Interviewer: We begin with a 90-residue minibinder against the ribosome maturation factor RimM from an Acholeplasmataceae bacterium.

Target: MENYLIGKIMNTHGVKGELLVKPLTDFDRFVKDKEVFTLEPFIKFKIKKVRHHNKGLLVSFYDYDNINLVVNLKGLLLYTNEKPTLLEDEYHFNELIGLEVYNQDNILRGIVKEVIEVPQGHLLRIEVGETLKLVPFNKQFVKEVKDNHLIINEIEGLL

Starting design: MRRRIVVKLEEEDDPEIQAFFFLIIVMQDGVSDFEKLKKEEGGEEEVYREFEEFIKIVKRELKRRLEEDSEEFWEAFERISEILKRRLRR

How does it sit?

Designer: Every structure and binding effect here is computed, and none is measured. Binder residues I5 to E10 run along the target, with backbone hydrogen bonds to its D89, Y91, F93 and K139. The binder's first helix lays F21 and I25 on a nonpolar surface that includes the target's L123, P136, F141 and L158. Its third helix reaches the target's E117, V118 and T131.

Interviewer: What happens with Q28N, A76S and R87Q together?

Designer: Binder Q28 lies against the target's K133 and L134, bonding to the L134 backbone. A76 touches target V118, and R87 hydrogen-bonds to target T131 near the positive K133. The combination is predicted to be advantageous and becomes the incumbent, the design to beat. N28 adds hydrogen bonds with target K133 and the L158 backbone, and S76 bonds to target Q120. Q87 keeps T131 and gains target R125 and the L132 backbone. Extra bonding and less charge repulsion may both help, but no single mutation can take the credit.

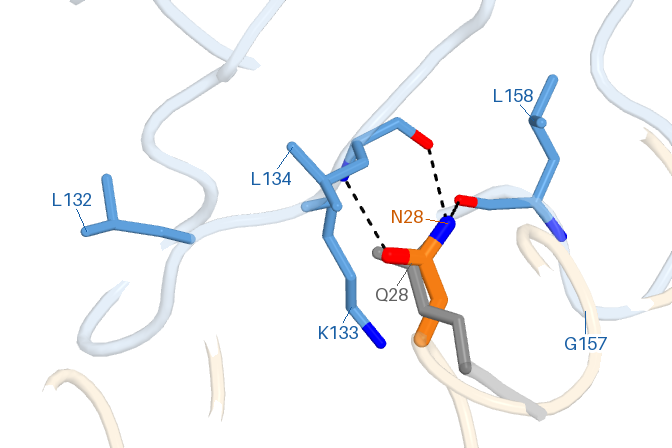
Q28N near target L132, K133, L134, G157 and L158, with the old side chain gray, the new one orange and target residues blue. These views use one predicted model apiece and draw its polar contacts as dashes; some don't hold up in repeat predictions, and the text doesn't count them.

Interviewer: With those carried forward, what about R4Y?

Designer: Binder R4, in the opening loop, only grazes target H92. The mutation is predicted to be damaging. Tyrosine reaches target P84, L86 and H92, while binder I24 loses target P136. That loss may matter, but the contacts offer no clear explanation.

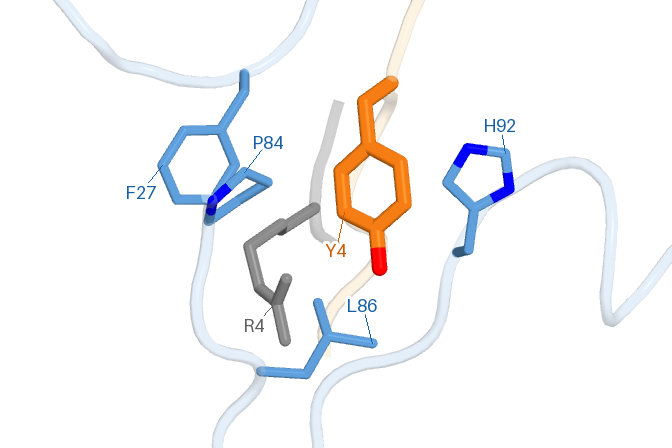
R4Y beside target F27, P84, L86 and H92.

Interviewer: And F20M, in the first helix?

Designer: Binder F20 rests on target V118, Q120 and L123. Methionine is predicted to be tolerated, without displacing the incumbent. It keeps only Q120, but contacts appear elsewhere, including a backbone bond from binder E10 to target F137. The aromatic ring seems dispensable.

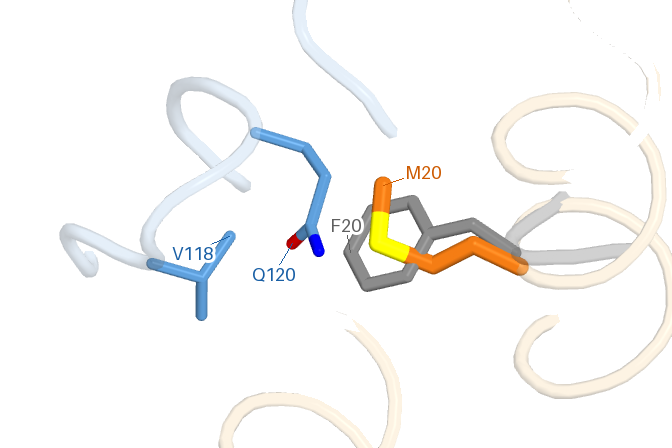
F20M with target V118 and Q120.

Interviewer: How does a mutant with I25V, D29Q and G43N compare?

Designer: Binder I25 touches target F141 and G157, D29 also meets G157, and G43 sits in a loop with no lasting target contact. The set is predicted to be tolerated, so the incumbent stays. V25 retains only G157, Q29 just brushes it, and N43 stays clear of the target. Binder N28 loses its backbone bond with target K133. An even result could conceal opposing effects.

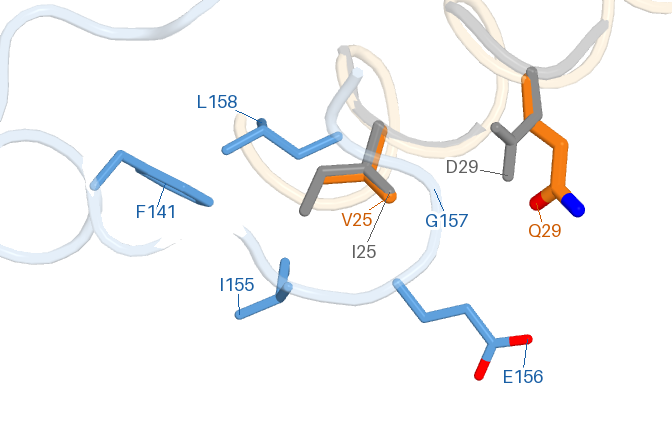
I25V and D29Q near target F141, I155, E156, G157 and L158.

Interviewer: What does L9M do?

Designer: In the incumbent, binder L9 makes only light contact with target K139. This swap is predicted to be tolerated and is not kept. M9 forms backbone bonds with target F137 and K139 and leans on N138. Such bonds need no particular side chain, which may be why similar nonpolar residues fare alike.

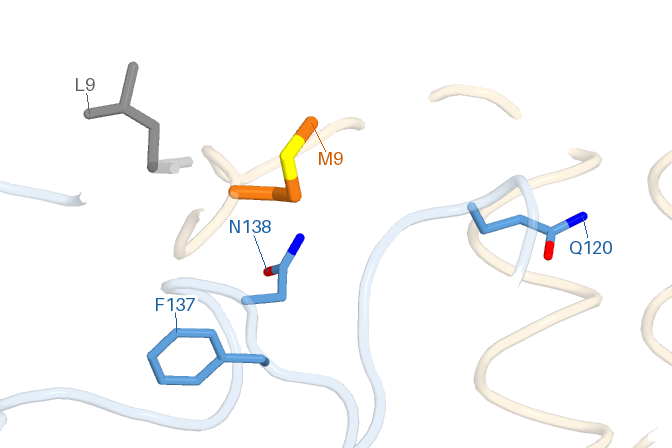
L9M near target Q120, F137 and N138.

Interviewer: In the third helix, what about Q87L?

Designer: Binder Q87 hydrogen-bonds to target R125, T131 and the L132 backbone. Leucine is predicted to be severely damaging. It still lies against R125 and L132, but its side chain cannot hydrogen-bond, and binder R90 also loses its bond to the target's E130 backbone. I infer that this spot needs a polar partner, and filling the space is not enough.

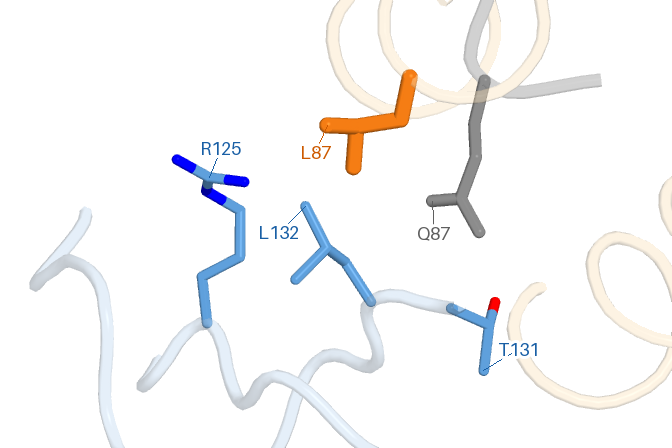
Q87L with target R125, T131 and L132.

Interviewer: And E35I?

Designer: Binder E35, on the first helix, hydrogen-bonds to target T131. The prediction is strongly damaging. Isoleucine touches T131 without bonding, and further along the helix binder F20, F21 and I24 lose target L123, N138 and P136, respectively. The glutamate may help hold the helix in position.

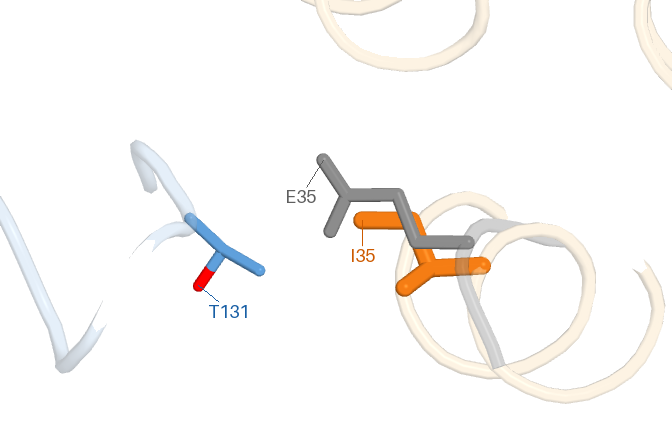
E35I beside target T131.

Interviewer: How does I25T fare?

Designer: Binder I25 sits against target F141 and G157. Threonine is predicted to be damaging, although it contacts target P136, F141 and L158. Those neighbors are nonpolar, so its hydroxyl probably gives up water without finding a replacement partner.

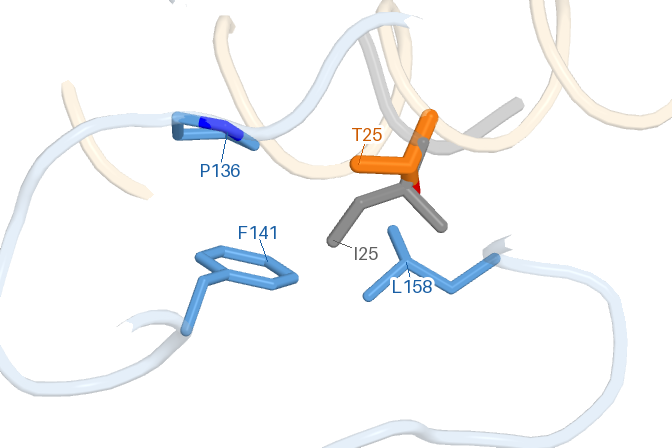
I25T among target P136, F141 and L158.

Interviewer: What about E35A?

Designer: Again the starting point is binder E35's bond to target T131. Alanine is predicted to be very damaging. It makes no stable target contact, and binder F20 and F21 rearrange their packing. Since a small side chain suffers as isoleucine does, the missing glutamate interaction is a likelier cause than crowding.

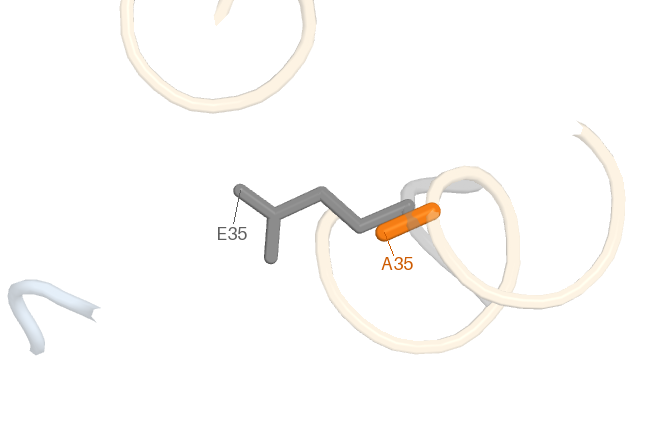
E35A, with no target residue near enough to be drawn.

Interviewer: Suppose R4Y is combined with F20I and I24F?

Designer: Binder R4 skims target H92, F20 covers target V118, Q120 and L123, and I24 nestles against target L123, L134 and P136. Together the mutations are predicted to be severely damaging. The mutant has no reliable placement, so I cannot describe new contacts. R4Y is unfavorable alone, and a ring at 24 might crowd the interface, but their shares are unknown.

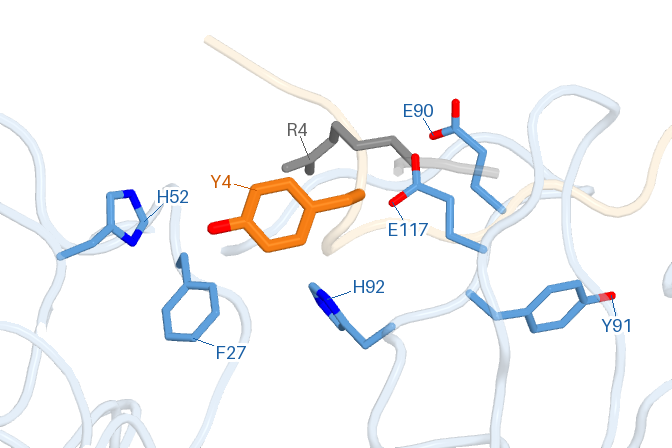
R4Y with target F27, H52, E90, Y91, H92 and E117.

Interviewer: What does E35H give?

Designer: It replaces the binder glutamate bonded to target T131, and is predicted to be heavily damaging. Histidine touches target E130 and T131 without making that bond. Bonds from binder N28, Q87 and R90 to target K133, T131 and E130, respectively, disappear too. Polarity alone seems insufficient, and glutamate's reach or charge probably matters.

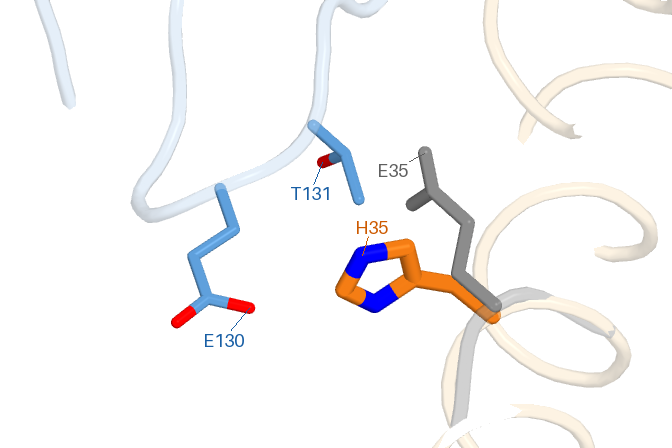
E35H beside target E130 and T131.

Interviewer: And R2Y, F20W and N28R together?

Designer: Binder R2 has no regular target contact, F20 lies on target V118, Q120 and L123, and N28 bonds with target K133, L134 and L158. This mutant is predicted to be strongly damaging, and its position on the target is uncertain. Arginine could disrupt the asparagine's bonds and repel K133, or tryptophan could be too bulky. Neither idea is tested separately.

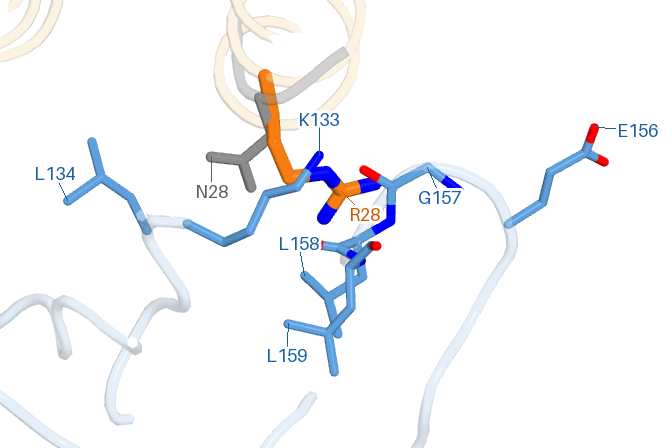
N28R, overlaid on the incumbent's pose, near target K133, L134, E156, G157, L158 and L159.

Interviewer: How about E12G, E16T and I24G?

Designer: Binder E12 and E16 lightly touch target Q140 and Q120, respectively, while I24 sits on target L123, L134 and P136. The set is predicted to be severely damaging, leaving no trustworthy binding arrangement. Glycine at 24 removes a nonpolar side chain and tends to destabilize helices. That is a plausible cause, though the other mutations may contribute.

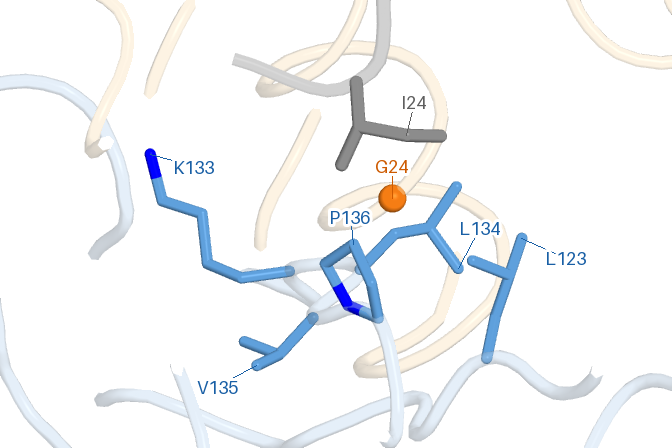
I24G, overlaid on the incumbent's pose, near target L123, K133, L134, V135 and P136.

Interviewer: What happens with Q18L?

Designer: Binder Q18, in the first helix, only brushes target Q140. Leucine is predicted to be very damaging, and the binder can no longer be placed with confidence. So faint a contact does not explain so large an effect.

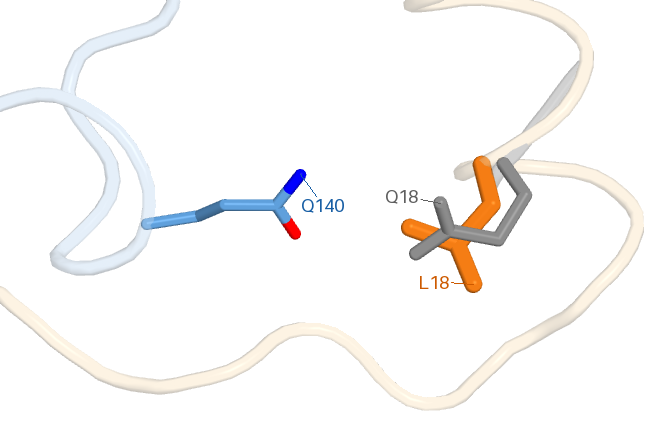
Q18L, overlaid on the incumbent's pose, near target Q140.

Interviewer: And I25V by itself?

Designer: Binder I25 contacts target F141 and G157. Valine is predicted to be advantageous, giving a new incumbent. It settles against target P136, F141 and L158, while binder F21 gains target V118 and Q120 and F20 loses some packing. Threonine has a similar shape and the same neighbors, so valine's advantage over it likely comes from being nonpolar. The earlier even result suggests that D29Q, G43N or both offset the benefit.

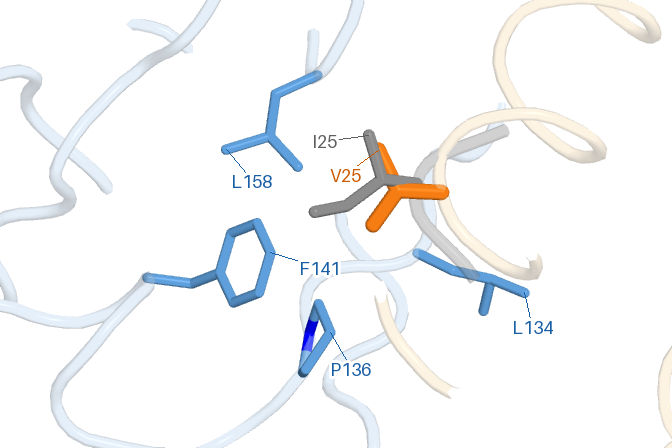
I25V among target L134, P136, F141 and L158.

Interviewer: Which design is best overall?

Designer: The one carrying I25V, Q28N, A76S and R87Q, which is predicted to be highly advantageous relative to the start, with a confidently modelled interface.

Final design: MRRRIVVKLEEEDDPEIQAFFFLIVVMNDGVSDFEKLKKEEGGEEEVYREFEEFIKIVKRELKRRLEEDSEEFWESFERISEILKRQLRR

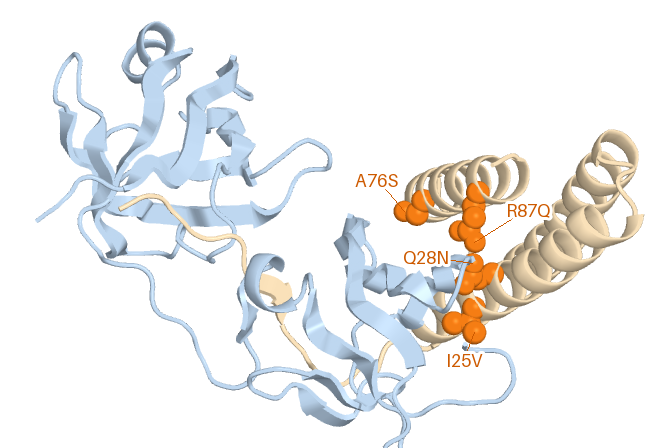
The final complex, with the target pale blue, the binder pale orange and side chains that differ from the start as orange spheres.

Interviewer: What does this target want from a binder?

Designer: The predictions favor a modelled interface with three parts. Binder residues 5 to 10 pair with the target's backbone, accepting leucine or methionine at 9. Nonpolar F21, I24 and V25 cover the surface around target L123, P136, F141 and L158, with valine preferred at 25 and methionine acceptable at 20. Polar groups meet the target's stretch from R125 to L134, where E35 and Q87 have the clearest support. N28 belongs to that network and S76 bonds to target Q120, though their benefit appears only jointly with Q87.

The predictions argue against replacing E35 with isoleucine, alanine or histidine, and against leucine at 87 or 18, threonine at 25 and tyrosine at 4. Large size changes at 20, 24 and 28 deserve caution, although that evidence comes only from combined mutations.